Engineer: We have a nanobody against a DUF7659 family protein from Staphylococcus epidermidis.

The target sequence: MEKTIAEMKERHREEINNLPMAFAFNNKQLQEGLEKLSASKDEVVGIGAGGFMKKEDVHLLNDTLLRHEKELKLLKNN

The starting design: QVQLVESGGGLVQAGGSLRLSCAASGFTYTDYTMWWYRQAPGKEREWVAAIDQIRGDTWYADSVKGRFTISRDNAKNTVYLQMNSLKPEDTAVYYCNVLLRDDSGQFHLYWGQGTQVTVSA

Predicted starting complex, target first:
Amino acid sequence: MEKTIAEMKERHREEINNLPMAFAFNNKQLQEGLEKLSASKDEVVGIGAGGFMKKEDVHLLNDTLLRHEKELKLLKNN
Amino acid sequence: QVQLVESGGGLVQAGGSLRLSCAASGFTYTDYTMWWYRQAPGKEREWVAAIDQIRGDTWYADSVKGRFTISRDNAKNTVYLQMNSLKPEDTAVYYCNVLLRDDSGQFHLYWGQGTQVTVSA
């Protein structure tokens, strides 16, 4: 576990950025994102702000966010 | 402050129906996803249904597909879960949550307190 909040937040950002997500604001970007995820349109679910993930993977985002919240609370000791 | 308030839980016989409500308030973001999760005793929370705020698209877990329907009333800022053909294995605390992505690209996850659904044989 990191010693500082800044170091922990950097790891948290990296972990989010490495999740199997794609973002699209037009049809071309949608097709590129589906290809990146190796998915058809019917296999994905929206996660906000143009983002999407495979339905089977969405738990990875929620689980990661819950773990990040717990880790920050432990480090802050408040 | 973000508030999510679930209601509509209760005791129902197998084969019955319930409608859960989640009233949302306290945030100004418009691009978010509303979710229903559930947690049975001794199990991890699992995803049940989702609705996208912008497009209104809906998604369901395989275990509830065809039995549950998620819907939204924009005027009341409320999301519903219509649960039909209930089975004892649907017994759980049902949670509403909101997944937001802010302007900087950061995700925020907010949970309600939950509402108990009990389905008797």

How does it sit?

Analyst: Every structure here is modelled, and every gain, loss or lack of change is a computed estimate, not a measurement. Numbering is sequential along each chain, not an antibody scheme.

In CDR1, D31 touches target A49, T33 hydrogen-bonds to the backbone of target G46 in a strand, and W35 meets target V58. W59 in CDR2 lies against target V45 and K55. CDR3 residues L99, R101, F107 and L109 cover a largely hydrophobic surface that includes target F23, I47, L61 and L65. Framework Y37 and W111 reach N62 and L66 on a target helix.

Engineer: What does R101P in CDR3 do?

Analyst: Predicted binding is reduced. The arginine rests against target F23 and A49, whereas with proline the model finds no reliable placement. Proline restricts the backbone and lacks an amide hydrogen, which may not suit this loop.

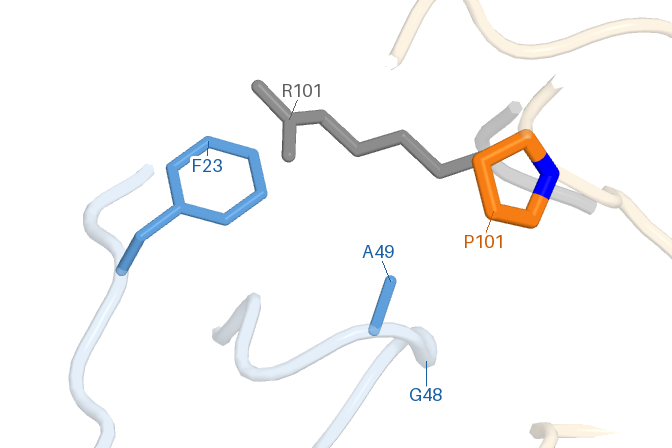
R101P near target F23, G48 and A49, with the old side chain gray, the new one orange and target residues blue. The close-ups each come from a single predicted structure, whose polar contacts are dashed; the text counts only contacts that most of the models share.

Engineer: And F107M, in the same loop?

Analyst: The calculation disfavors it. The phenylalanine gathers target I16, M21, I47, L61 and L65 around its ring, and the methionine design has no dependable pose. A flexible chain probably fills that hydrophobic site less well.

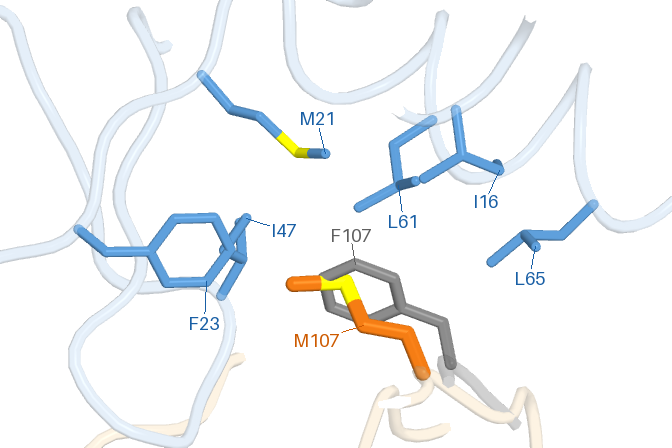
F107M among target I16, M21, F23, I47, L61 and L65.

Engineer: What about T33I in CDR1?

Analyst: Predicted affinity increases greatly. Threonine's hydrogen bond to the target G46 backbone gives way to isoleucine lying against target V45, plausibly a better match for that nonpolar side chain. Elsewhere, binder R45 meets target L66, and binder R55 bonds to the target V44 backbone while nearing the like-charged target K55. The gain may therefore be partly indirect. This becomes the working design.

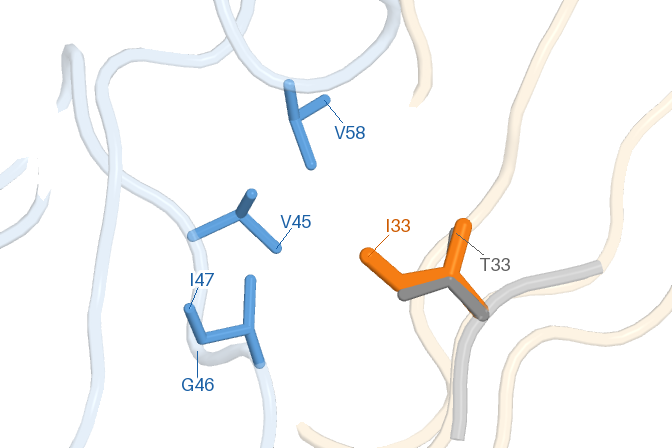
T33I near target V45, G46, I47 and V58, with the old binder overlaid on the new pose.

Engineer: On that background, how does D57N in CDR2 fare?

Analyst: It is less likely to bind, by the model. The aspartate forms a salt bridge with target K55, while neutral asparagine only grazes that lysine and target V45. Binder D52 also loses target V45. The two side chains are similar in shape, so the missing charge is the likely cause.

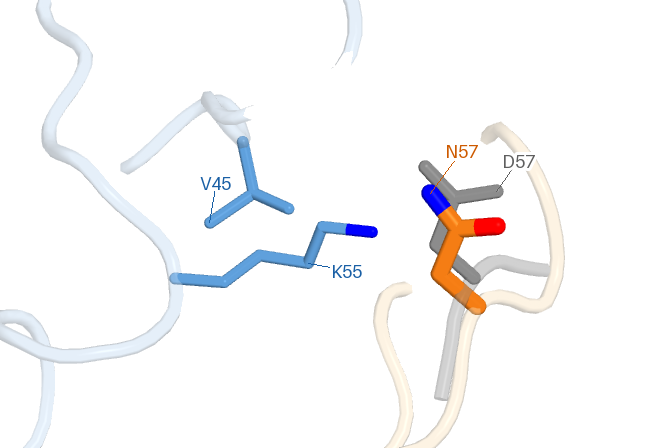
D57N beside target V45 and K55.

Engineer: What happens with R55Y, also in CDR2?

Analyst: Predicted binding is sharply reduced. The arginine hydrogen-bonds to the target V44 backbone, and tyrosine keeps no lasting contact. That bond seems to outweigh any repulsion from target K55.

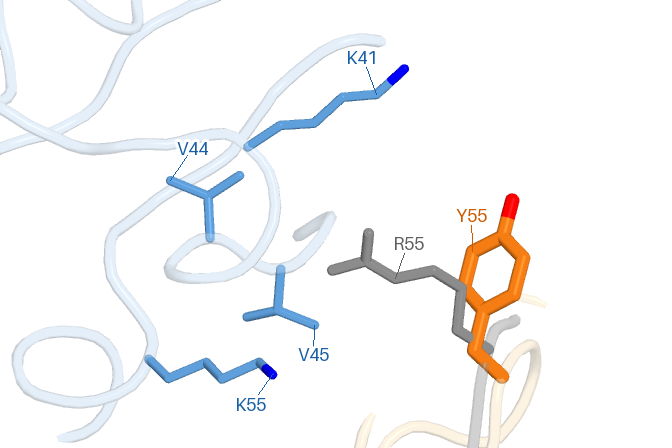
R55Y near target K41, V44, V45 and K55.

Engineer: Suppose CDR3 takes L99M, F107P and L109Y together.

Analyst: Predicted affinity decreases. M99 adds target L65 to the leucine's contact with L61. P107 gives up target I47, L61 and L65, touching only R13 and I16. Y109 keeps target L65 but trades N62 and L66 for I16 and a hydrogen bond to H68.

The pose shifts, with binder D31 making backbone bonds to target I47 and G48 while binder W35, Y37 and R45 lose helix contacts. Removing the ring at 107 may contribute, but the mutations' effects cannot be separated.

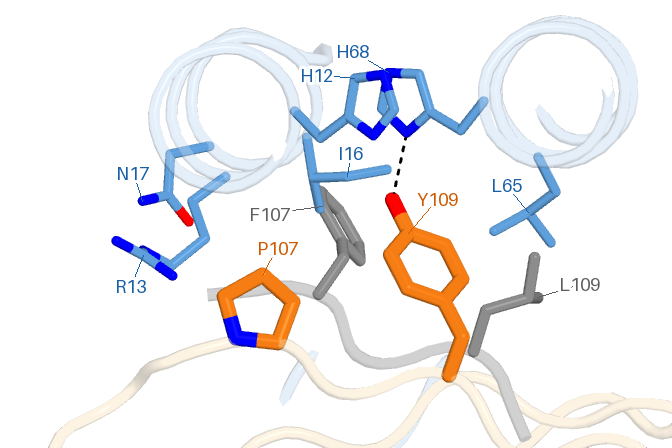
F107P and L109Y near target R13, I16, L65 and H68, with the old binder overlaid on the new pose.

Engineer: How about D52Y in CDR2, combined with R101K and L109F?

Analyst: The set is strongly disfavored by the calculation. In the working design, D52 touches target V45, R101 bonds to the backbone of target G48 and A49, and L109 lies along target N62, L65 and L66. The variant cannot be placed with confidence, and no single mutation can be blamed.

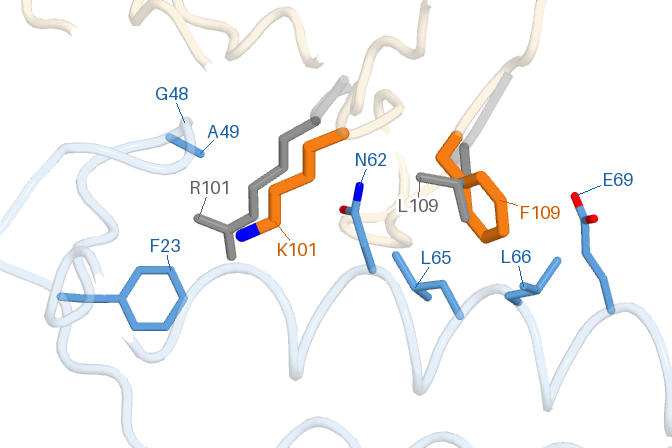
R101K and L109F with target F23, G48, A49, N62, L65, L66 and E69.

Engineer: And D31G, D57W and L109N, across all three loops?

Analyst: That design is far less likely to bind, by the model, and its pose is unresolved. D31 only brushes target G48 and A49, but tryptophan at 57 cannot form the salt bridge to target K55, and asparagine replaces a leucine facing target L65 and L66. Either could be costly, though neither is isolated here.

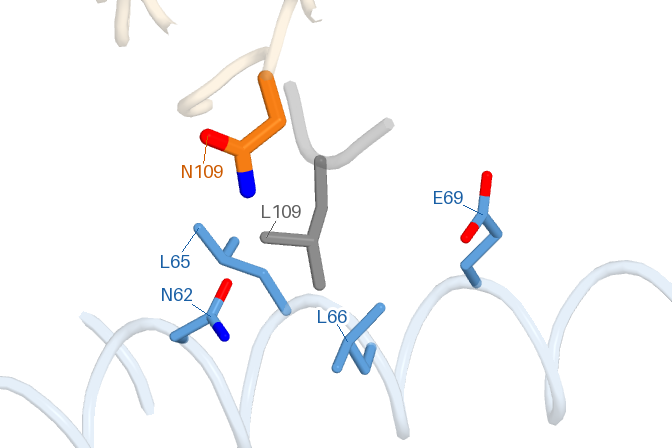
L109N by target N62, L65, L66 and E69.

Engineer: What does W59N in CDR2 give?

Analyst: A large decrease in predicted affinity. Tryptophan spans target V45, K55 and V58 and hydrogen-bonds to that lysine's backbone. With asparagine, no trustworthy complex emerges, presumably because a small polar group cannot bridge strand and helix.

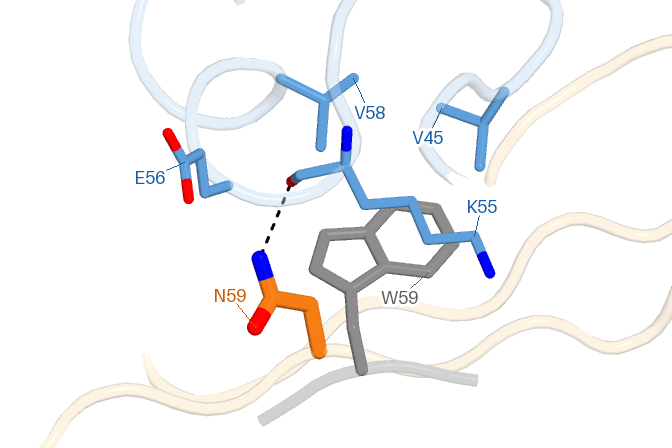
W59N near target V45, K55, E56 and V58.

Engineer: Back at binder position 55, what about R55L?

Analyst: Predicted binding is reduced, though less severely than with tyrosine. Leucine's side chain cannot replace the hydrogen bond to target V44, and it finds no stable partner. Both replacements point to arginine's long reach and donor groups as useful. The contacts don't explain why tyrosine costs more.

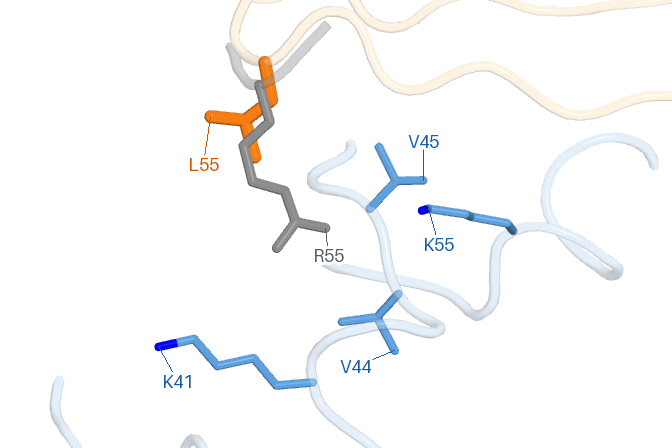
R55L near target K41, V44, V45 and K55.

Engineer: What is the effect of L109E alone in CDR3?

Analyst: The calculation disfavors it heavily. Leucine's fit along target N62, L65 and L66 gives way to an uncertain pose. A carboxylate is probably costly to bury against those leucines, and nearby target E69 could repel it.

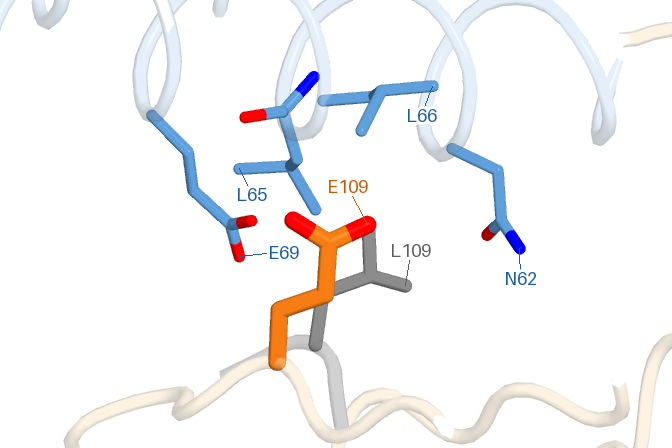
L109E near target N62, L65, L66 and E69, with the variant overlaid on the earlier design's pose.

Engineer: How does F107M behave now that T33I is present?

Analyst: Predicted affinity decreases steeply. Methionine retains target L61 and L65 but misses the ring's other partners, I16 and I47. Binder L99 picks up target L65, while binder R101 loses target F23 and its bond to A49. The ring seems both to fill its site and to steady the loop.

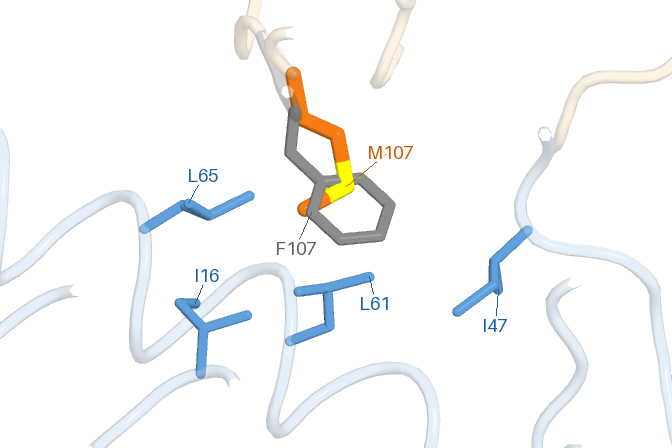
F107M among target I16, I47, L61 and L65.

Engineer: And D52Y by itself?

Analyst: Predicted binding is improved. Aspartate touches only target V45, whereas tyrosine covers V45 and G46 and hydrogen-bonds to the glycine's backbone. With no side chain, glycine likely leaves room for the ring. Binder D31 gains contact with target G46 and G48, and binder I33 with target V58, although binder D57 loses its close fit against target K55.

D52Y joins T33I in the working design. The earlier loss with this mutation therefore probably comes from R101K, L109F or the combination.

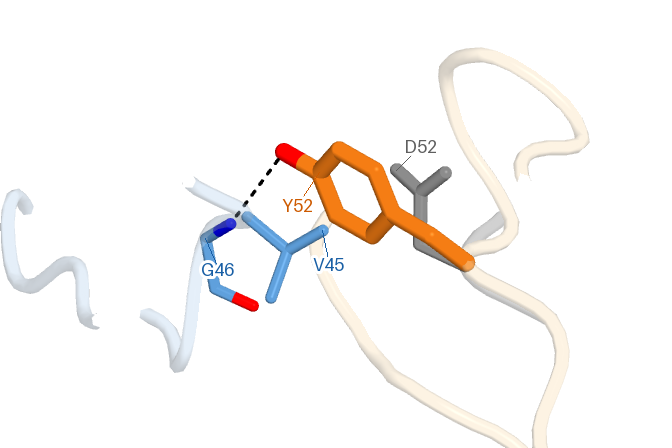
D52Y against target V45 and G46.

Engineer: What if CDR3 then takes L99V, R101N and L109I?

Analyst: The design is more likely to bind, by the model. V99 keeps the leucine's partners, target L61 and L65, and adds N62. N101 gives up target F23 and the bond to A49, but still touches A49 and bonds to the G48 backbone. I109 contacts target N62 and L65, where leucine has L65, L66 and E69. Binder D57 settles against target K55 again.

Compact side chains may seat the loop better, but the credit belongs to the group. All three enter the working design.

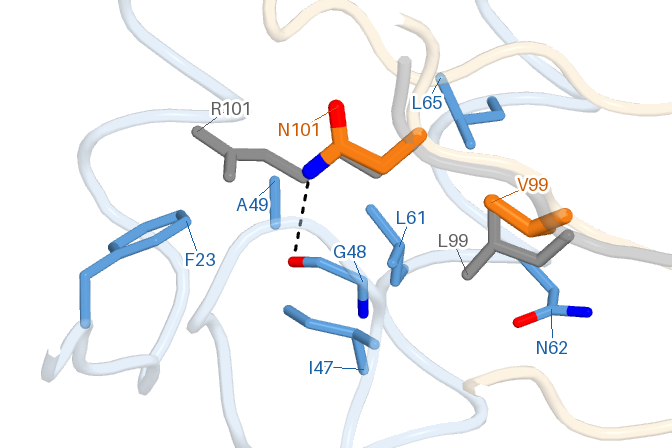
R101N and L99V with target F23, I47, G48, A49, L61, N62 and L65.

Engineer: What does Y52F do to that design?

Analyst: Predicted binding is greatly reduced. Phenylalanine still covers target V45 and G46, but the hydrogen bond to the G46 backbone disappears. Since only the hydroxyl is removed, that bond is very likely central to tyrosine's advantage.

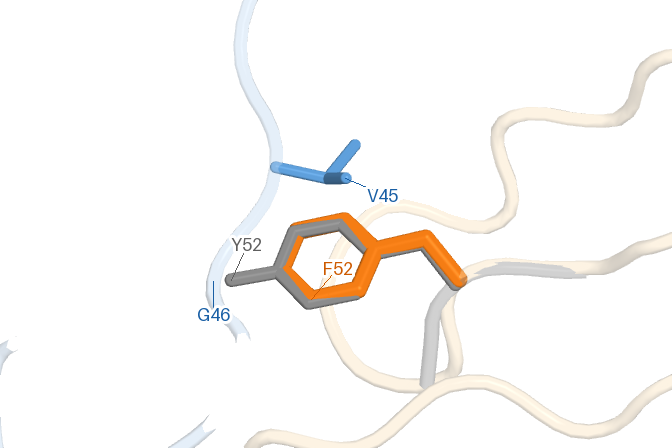
Y52F against target V45 and G46.

Engineer: And V99P in CDR3?

Analyst: It is strongly disfavored by the calculation. Valine nestles against target L61, N62 and L65, while proline merely skims the last two. Binder Y37 trades target N62 and D63 for L66, binder R45 moves from target L66 to a salt bridge with E69, and binder W35 bonds to target N62. These new contacts apparently cannot offset the lost packing and a possibly distorted loop base.

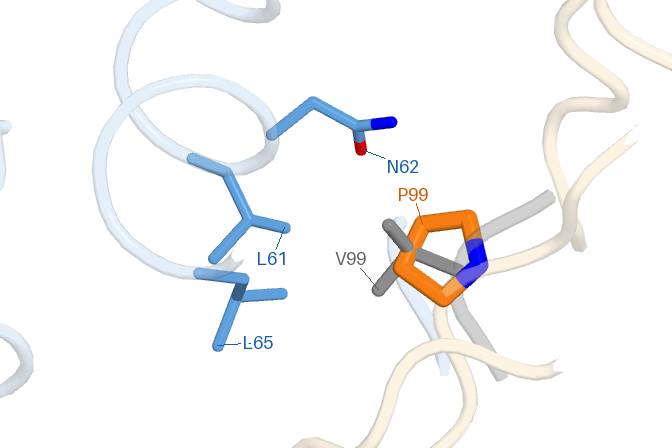
V99P near target L61, N62 and L65.

Engineer: Which design comes out best overall?

Analyst: The one carrying T33I, D52Y, L99V, R101N and L109I. Its predicted binding is much improved over the start, and its interface is modelled with confidence.

Its sequence: QVQLVESGGGLVQAGGSLRLSCAASGFTYTDYIMWWYRQAPGKEREWVAAIYQIRGDTWYADSVKGRFTISRDNAKNTVYLQMNSLKPEDTAVYYCNVVLNDDSGQFHIYWGQGTQVTVSA

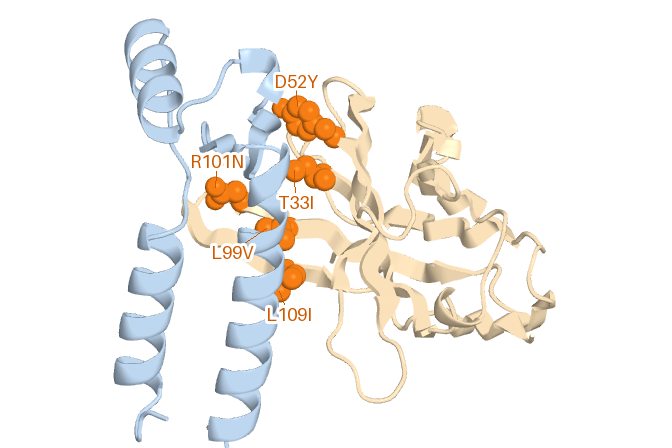
The final complex, with the target pale blue, the binder pale orange and side chains that differ from the start as orange spheres.

Engineer: So what does this target want from a binder?

Analyst: Along the target strand from V44 to G48, the predictions favor nonpolar cover for V45 and side chains that hydrogen-bond to the backbone. Binder I33 supplies the cover, R55 and Y52 supply bonds, and N101, favored only as part of a group, adds another. Around target K55, they favor a negative charge at binder 57 and tryptophan at binder 59.

For the hydrophobic site formed by target I16, M21, I47, L61 and L65, they favor phenylalanine at binder 107, with branched aliphatic residues at 99 and 109 facing the helix. Framework contacts, including binder W35 and Y37 at target N62, complete the modelled interface.

The predictions argue against proline at binder 99 or 101, methionine at 107, glutamate at 109 and asparagine at 57 or 59. They also disfavor giving up the arginine at 55 or the tyrosine hydroxyl at 52.